The target was holo-[acyl-carrier-protein] synthase from Aquifex aeolicus, the enzyme that attaches a phosphopantetheine arm to acyl carrier protein. The site was largely helical, with contributions from a strand and a loop, and mixed aromatic side chains with charged ones.

Target sequence: MIGVDIVKNERIKDALERFGDKFLDRIYTKRELEYCYAHCDFLPCLAARWAGKEAVLKAFYTEFKIFLRFKEIEILGNRGRPPTVVINREGVEEILKNYEVIVSLSHERDYSVAVAYIKKKS

Starting nanobody (VHH) sequence: EVQLVESGGGLVQPGRSLTLSCAASGFTIDLYDFGWYRQAPGKQRELVAAINILSTLYADSVKGRFTISRDNAKNSIYLQMNSLRPEDTALYYCAADNEDPSGQDYWGQGTQVTVSS

Predicted complex (target, then binder):
Amino acid sequence: MIGVDIVKNERIKDALERFGDKFLDRIYTKRELEYCYAHCDFLPCLAARWAGKEAVLKAFYTEFKIFLRFKEIEILGNRGRPPTVVINREGVEEILKNYEVIVSLSHERDYSVAVAYIKKKS
Amino acid sequence: EVQLVESGGGLVQPGRSLTLSCAASGFTIDLYDFGWYRQAPGKQRELVAAINILSTLYADSVKGRFTISRDNAKNSIYLQMNSLRPEDTALYYCAADNEDPSGQDYWGQGTQVTVSS
Repeated sequence: MIGVDIVKNERIKDALERFGDKFLDRIYTKRELEYCYAHCDFLPCLAARWAGKEAVLKAFYTEFKIFLRFKEIEILGNRGRPPTVVINREGVEEILKNYEVIVSLSHERDYSVAVAYIKKKS
Repeated sequence: EVQLVESGGGLVQPGRSLTLSCAASGFTIDLYDFGWYRQAPGKQRELVAAINILSTLYADSVKGRFTISRDNAKNSIYLQMNSLRPEDTALYYCAADNEDPSGQDYWGQGTQVTVSS
């Protein structure tokens, strides 16, 4: 199953300006925040993870009819490597034994895009 | 204390519209994820529509007919239900996720929607 999402980075900027740390704490895990704020260009990093969480959420709902929460979806980035998706949800352990959740992120100055792919493990 | 109170349910004819409201108290709704769920007799509760700060999601059975929205000034979430069908008959619940991931989600008491000739 494939999920896709595109987000205008300015929307993340506006939410951050309006709600501050409450927005960050509601949406992102500590590890995601630490990674993004280690970059001088943290806003596209946050927006790309938002898009990644949306893409995963859409794909997971379409495949399994399970509605994940944003903080249950953790997108861990490594420089020069594909990001890792971690699903922190009780009751889906058997799904995660049999399926891999993969995400790819990209961003420009103004937009961030993510593709999520759920595939059966071989 | 967090409370969600649904209203706007009733008996309507097929093809008509209803607007459900979910009034929140004990917190401001701006950052919360909300869902409208429904449960028909003898069926499992199912997601109808969800809304977060930036986007919405709909069940396939209601897409194009139902619209979820929020009004931060009224601290309320709405479900506009158009082109109602008998299979939309259910008890409709508003729900919000807990700030603490280990905590229980917040649920309203439900409002009945009955679509019948």

All structures and outcomes here came from a structure prediction model, not from measurement, and real binding may differ. Residues are numbered sequentially along each chain, not by an antibody scheme.

In the starting design, Leu31 of the binder's CDR1 lay against target Phe19, Lys22, Phe23 and Arg26. CDR2 residues 52 to 54 gathered around target Trp50, while binder Asn52 and Ser55 hydrogen-bonded to target Glu54. Binder Leu47 and Leu57 covered target Tyr61 and Phe67, and in CDR3, Asp97 and Asp105 formed salt bridges with target Arg26 and Arg69, respectively. A script chose the mutations, and each candidate was built from and compared with the parent, the best design up to that point.

## Candidate 1: L54F

The CDR2 mutation L54F was expected to enhance affinity, and this candidate became the parent. Leucine had rested against target Arg11 and Trp50, with a backbone hydrogen bond to Arg11. Phenylalanine kept these contacts and also reached target Ile12, although binder Ile53 lost touch with target Phe23. The larger, flat ring probably filled this mostly nonpolar spot more completely.

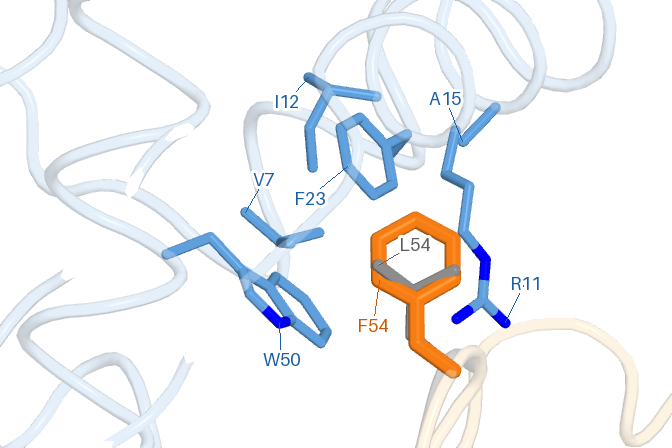
L54F, with the old side chain in gray, the new one in orange and target residues, including Arg11, Ile12 and Trp50, in blue. Throughout, dashed lines are the polar contacts of just the one model drawn; some don't hold up in repeat predictions, and the text doesn't count them.

## Candidate 2: P101V

With P101V in CDR3, the design ranked about the same, so the parent stayed. Proline had leaned on target Lys71, whereas valine found no consistent partner. Binder Asp97 switched its salt bridge from target Arg26 to Arg69, and binder Glu99 settled against Arg26. The loop seemed to trade contacts for others of similar worth.

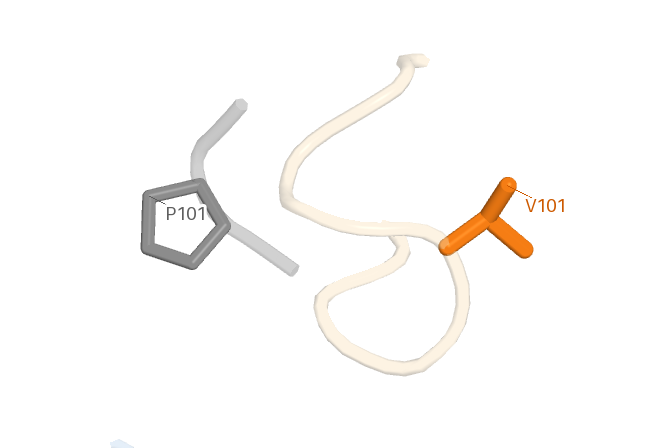
P101V, with the old binder laid onto the new pose and no target residue near enough to draw.

## Candidate 3: I53W/E99Y/D105P

I53W/E99Y/D105P was predicted to bind more weakly and was dropped. In the parent, Ile53 sat against target Phe19 and Trp50, Glu99 grazed target Arg26, and Asp105 paired with target Arg69. The mutant could not be placed reliably, so its contacts were unknown. Tryptophan may have crowded the aromatic patch, and proline cannot form a salt bridge, but no single mutation could be blamed.

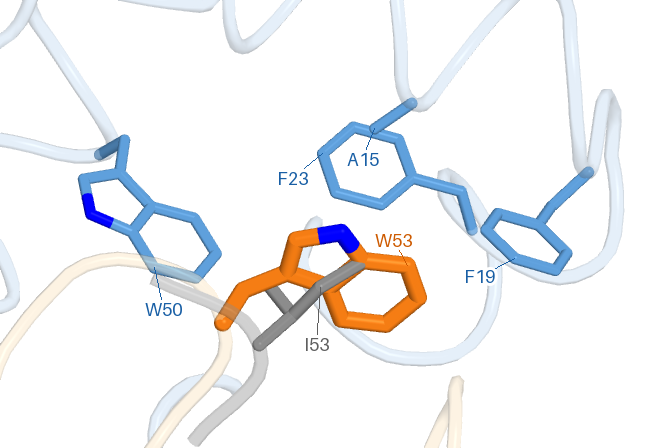
I53W beside target Ala15, Phe19, Phe23 and Trp50.

## Candidate 4: F54E

F54E ranked worse, and phenylalanine was retained. The new glutamate still touched target Arg11 and Trp50 and even hydrogen-bonded to the latter. However, it lost target Ile12 and brought its negative charge close to the target's Asp5 and Glu54. Repulsion and poorer nonpolar contact probably outweighed the new bond: a nearby arginine does not guarantee that an acid will fit.

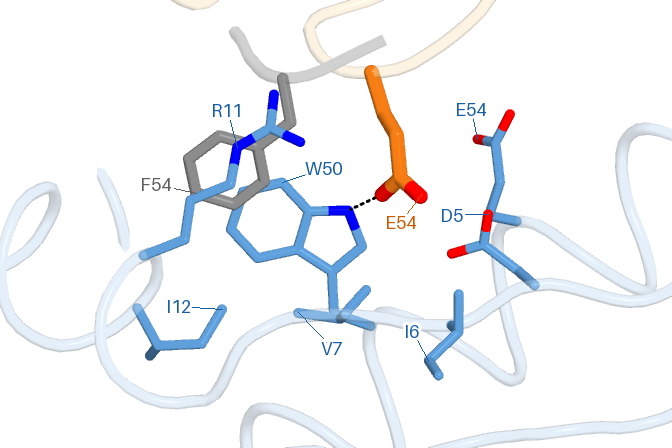
F54E among target Asp5, Arg11, Ile12, Trp50 and Glu54.

## Candidate 5: A59M

Predicted affinity was essentially unchanged by A59M, which was not kept. Like alanine, the longer methionine only brushed target Tyr61 from the end of CDR2. Elsewhere, binder Asp60 gained a salt bridge with target Lys65, while binder Leu47 lost contact with Tyr61. Position 59 appeared too peripheral for the extra bulk to matter.

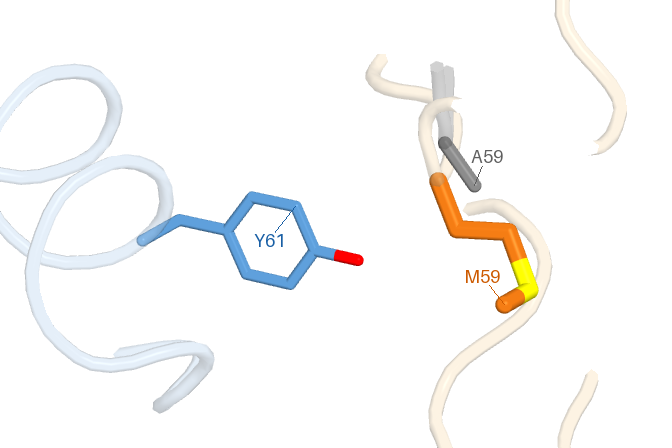
A59M next to target Tyr61.

## Candidate 6: N98D

N98D in CDR3 ranked level with the parent and was set aside. Asparagine had made only glancing contact with target Arg26, and aspartate did no more with Arg26 and Arg69. Binder Glu99 gained a salt bridge to target Lys22 as binder Asp97 lost its own to Arg26. The added charge suited these basic surroundings in principle, but formed no salt bridge itself.

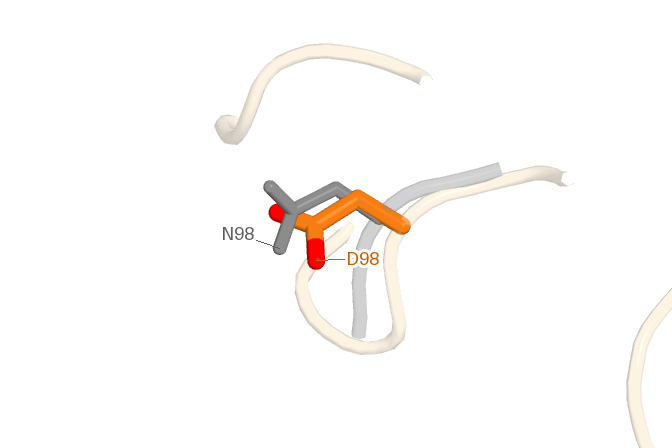
N98D, with no target residue close enough to be shown.

## Candidate 7: E99P/G103L/D105N

The CDR3 combination E99P/G103L/D105N was expected to leave affinity about where it was, and the parent remained. Pro99 lay more fully against target Arg26 than glutamate had, and Leu103 skimmed target Arg69, where glycine had made no lasting contact. Asn105 replaced the salt bridge to Arg69 with a hydrogen bond, and the backbone of binder Asn98 bonded to the same arginine. Losses may have offset these gains, including binder Phe54's backbone bond to target Arg11 and binder Asp97's salt bridge to Arg26.

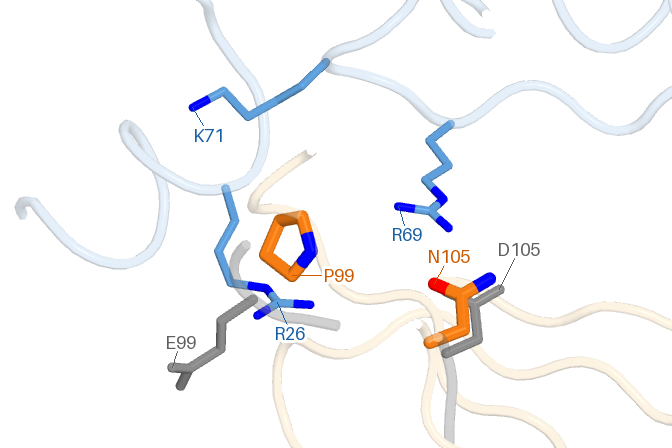
E99P and D105N with target Arg26, Arg69 and Lys71.

## Candidate 8: N52K

N52K was predicted to bind far more weakly and was discarded. Binder Asn52 had fitted against target Trp50 while hydrogen-bonding to target Glu54. With lysine, no trustworthy arrangement of the complex emerged. Although a positive charge might seem a good match for that glutamate, the long side chain probably could not fit where the compact amide had.

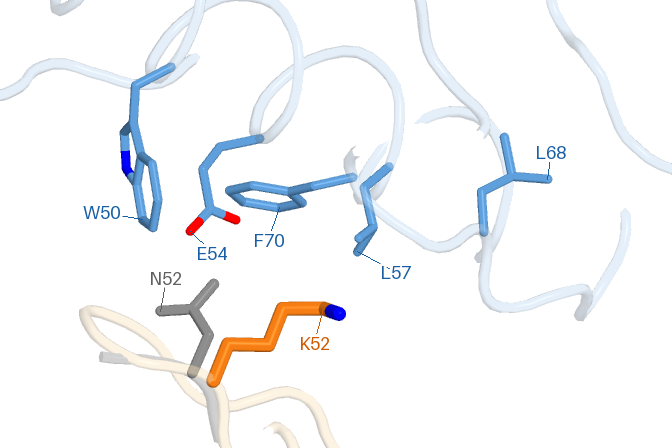
N52K near target Trp50, Glu54, Leu57 and Phe70.

## Candidate 9: L31W/F54L/N98R

L31W/F54L/N98R ranked worse and was not carried forward. The mutations enlarged binder Leu31, which had nestled among target Phe19, Lys22, Phe23 and Arg26, removed the ring that reached target Ile12, and put a positive charge near Arg26. The modelled complex was too uncertain to show new contacts. Reversing L54F plausibly contributed, though the three effects could not be separated.

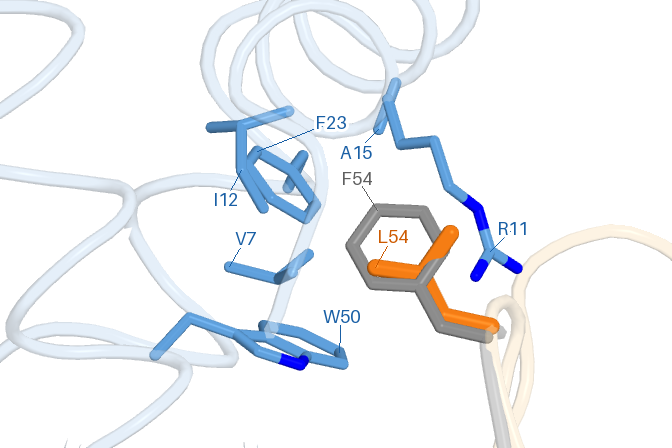
F54L with target Val7, Arg11, Ile12 and Trp50.

## Candidate 10: N52I/F54D/D97E

N52I/F54D/D97E was expected to reduce affinity, so the parent stood. Again the binder's placement was unreliable. Isoleucine could not reproduce Asn52's side-chain hydrogen bond to target Glu54, and aspartate at position 54 may have met the repulsion suspected for glutamate. D97E lengthened a side chain that had engaged target Arg26 and Arg69, with unknown effect.

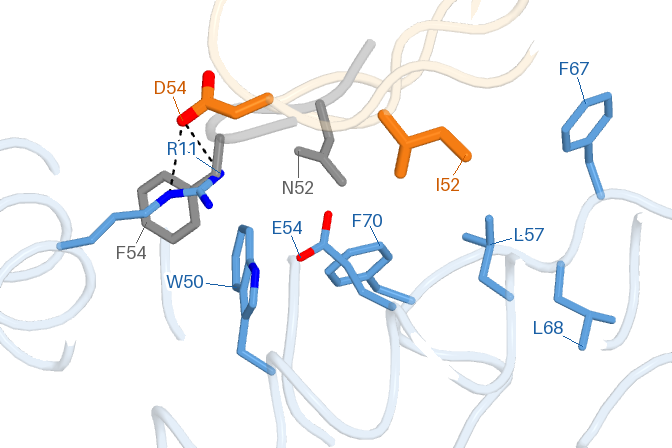
F54D and N52I with target Arg11, Trp50, Glu54 and Phe70.

## Candidate 11: D33T/I53L/P101V

D33T/I53L/P101V was predicted to bind far more tightly and became the parent. In CDR1, Asp33 had only grazed target Arg26, whereas Thr33 rested on target Phe67, a surface likely to prefer an uncharged neighbour. Leu53 contacted target Phe23, where isoleucine had met Phe19 and Trp50. Val101 kept proline's contact with target Lys71 and added Glu72. The backbones of binder Asp100, Val101 and Gly103 all hydrogen-bonded to target Arg69, while binder Phe54 lost its backbone bond to target Arg11.

P101V alone had made no clear difference, so the gain presumably required one or both of the other mutations, perhaps acting together with valine.

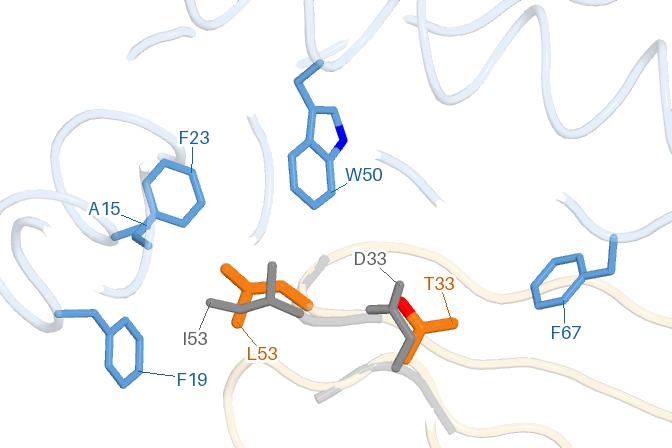
I53L and D33T with target Phe19, Phe23, Trp50 and Phe67.

## Candidate 12: E99P/G103K/D105N

E99P/G103K/D105N ranked better and was adopted as the parent. Pro99 turned glutamate's marginal contact with target Arg26 into a firm one. Lys103 preserved glycine's backbone bond to target Arg69, and Asn105 hydrogen-bonded to that arginine in place of the salt bridge. Binder Asn98 gained a backbone bond to Arg69, while binder Val101 lost its own, along with its contact with target Lys71.

The similar candidate 7 had been neutral. Either lysine in place of leucine or the changed parent could account for the difference, and the contacts did not settle which.

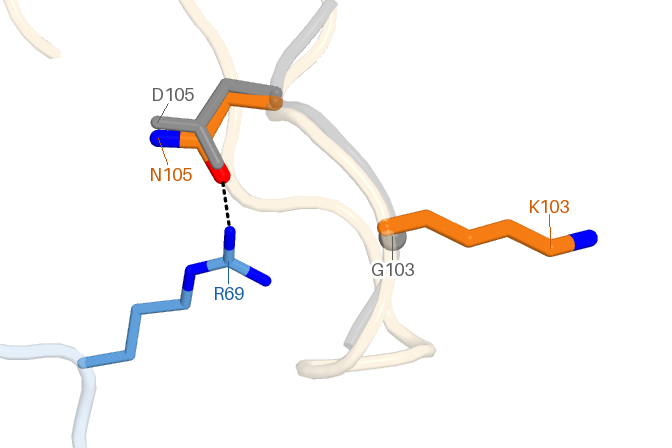
G103K and D105N around target Arg69.

## Candidate 13: L53M/L57I/D97W

A large drop in affinity was predicted for L53M/L57I/D97W, which was rejected. Met53 added target Ala15 and Phe19 to leucine's contact with Phe23, and Trp97 added target Phe67 to aspartate's contact with Arg69. However, Ile57 held only Phe67 and lost target Tyr61, while binder Tyr32 and Thr33 came away from target Arg26 and Phe67, respectively. The bulky tryptophan may have displaced Thr33, and it removed a negative charge from a basic region, but its share of the loss was not isolated.

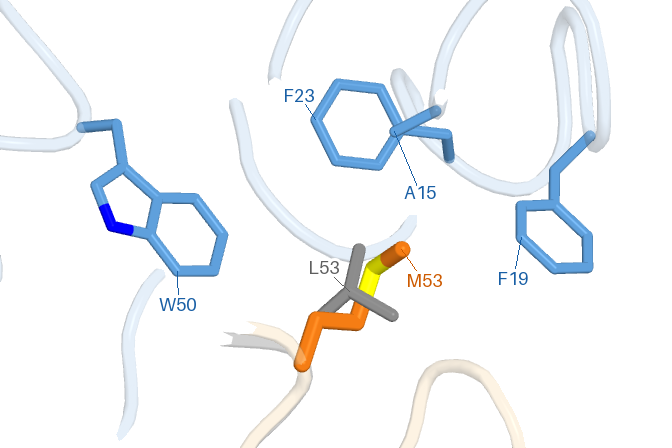
L53M beside target Ala15, Phe19, Phe23 and Trp50.

## Candidate 14: D30F/L31W/F54W

D30F/L31W/F54W was predicted to bind more weakly, leaving the parent in place. Phe30 stayed against target Phe19 but could not keep aspartate's salt bridge to target Arg18. Trp31 retained target Phe19 and Lys22 while exchanging Phe23 for Arg26. Trp54 touched the same target residues as phenylalanine: Val7, Arg11, Ile12 and Trp50. Together, the larger rings seemed to add too little to repay what was lost.

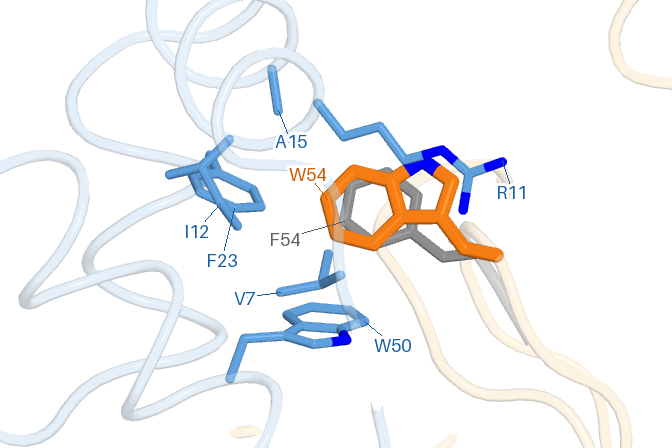
F54W among target Val7, Arg11, Ile12 and Trp50.

## Candidate 15: F54Y/A59I/D97E

F54Y/A59I/D97E ranked on a par with the parent and was not adopted. Tyr54 hydrogen-bonded to the backbone of target Arg11 and reached Ala15, but gave up target Val7 and Ile12. Ile59 made fuller contact with target Tyr61 than alanine had, while binder Leu57 lost both Tyr61 and Phe67. Glu97 lay against target Arg69 as aspartate had. The gains and losses apparently balanced.

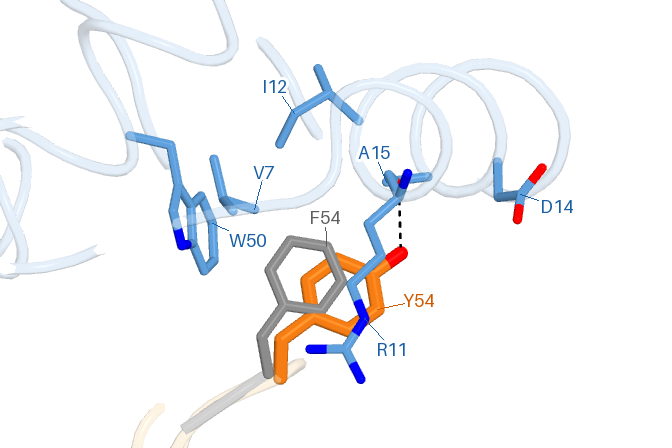
F54Y with target Val7, Arg11, Ile12, Ala15 and Trp50.

## Candidate 16: Y32H/N52D/Q104E

No clear change in affinity was expected from Y32H/N52D/Q104E, and the parent was kept. His32 maintained tyrosine's contact with target Arg26 and added a hydrogen bond. Asp52 stayed against target Trp50 and reached Phe70, but faced target Glu54 with a like charge instead of a hydrogen bond. Glu104 lost glutamine's faint contact with target Arg69. Aspartate may have been tolerated because it matches asparagine in size, or the other changes may have compensated.

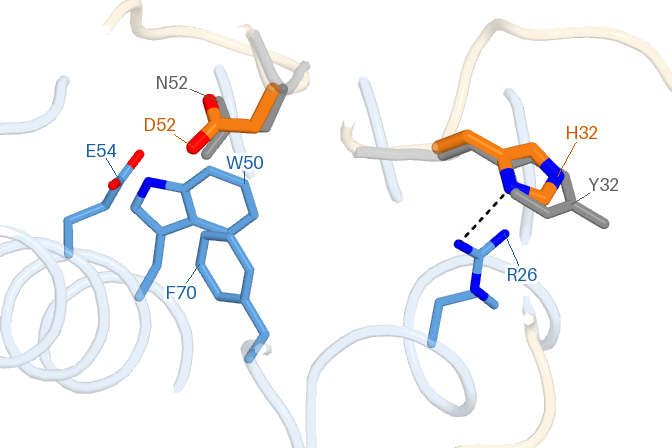
N52D and Y32H with target Arg26, Trp50, Glu54 and Phe70.

## Candidate 17: Y32E/A50I/L53Y

Y32E/A50I/L53Y ranked far worse and was dropped. Glu32 formed a salt bridge with target Arg26, where tyrosine had simply rested against it. Tyr53 left leucine's partner, target Phe23, for Ala15 and Phe19 and hydrogen-bonded to target Arg18. Ile50 touched target Phe67 as alanine had, but binder Leu47 and Leu57 both lost that ring. Disturbed nonpolar packing probably cost more than the new polar contacts returned, though no mutation was tested alone.

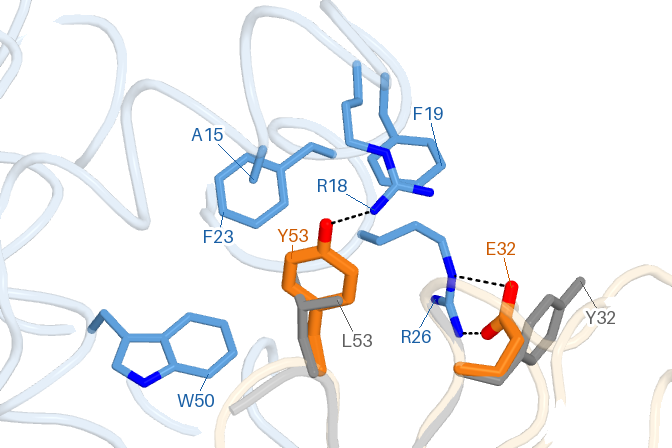
L53Y and Y32E with target Ala15, Arg18, Phe19, Phe23 and Arg26.

## The final design and what the predictions favored

Candidate 12 was the best overall. It carried D33T/I53L/L54F/E99P/P101V/G103K/D105N, ranked far better than the starting design and had a confidently predicted interface.

Final sequence: EVQLVESGGGLVQPGRSLTLSCAASGFTIDLYTFGWYRQAPGKQRELVAAINLFSTLYADSVKGRFTISRDNAKNSIYLQMNSLRPEDTALYYCAADNPDVSKQNYWGQGTQVTVSS

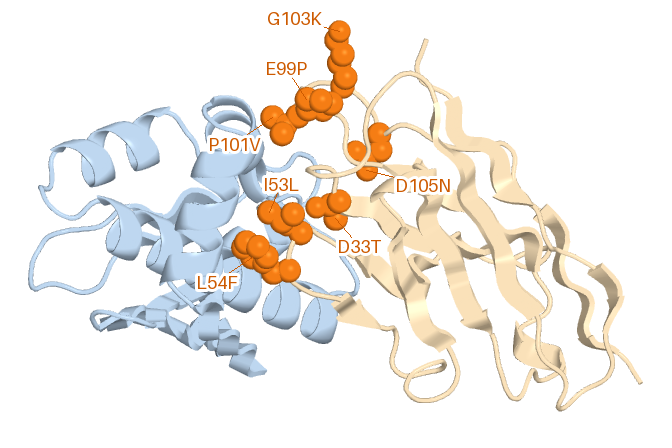
The whole final complex, with the target in pale blue, the binder in pale orange and side chains that differ from the start as orange spheres.

The predictions favored closely fitted nonpolar side chains on the target's aromatic surfaces. The clearest single gain was phenylalanine at binder position 54, which ended up against target Val7, Arg11, Ile12 and Trp50; tyrosine was tolerated there in one combination. Binder Leu31 and Leu53 covered target Phe23, while binder Thr33, Leu47, Ala50 and Leu57 surrounded target Phe67.

Among polar contacts, the favored design kept the compact Asn52 and Ser55 bonded to target Glu54, and Asp30 paired with target Arg18. Binder Tyr32 and Pro99 rested on target Arg26, and CDR3 held target Arg69 through its backbone and Asn105. Support for the mutations at position 33, position 53 and in CDR3 came only from combinations.

The predictions disfavored lysine at binder position 52 and an acid at position 54. Combinations that put large aromatic residues at positions 31, 53 or 97 also ranked worse, even when new contacts appeared. Overall, the predictions favored preserving the fit around target Phe23, Trp50 and Phe67 over adding bulk or charge pairs at its expense.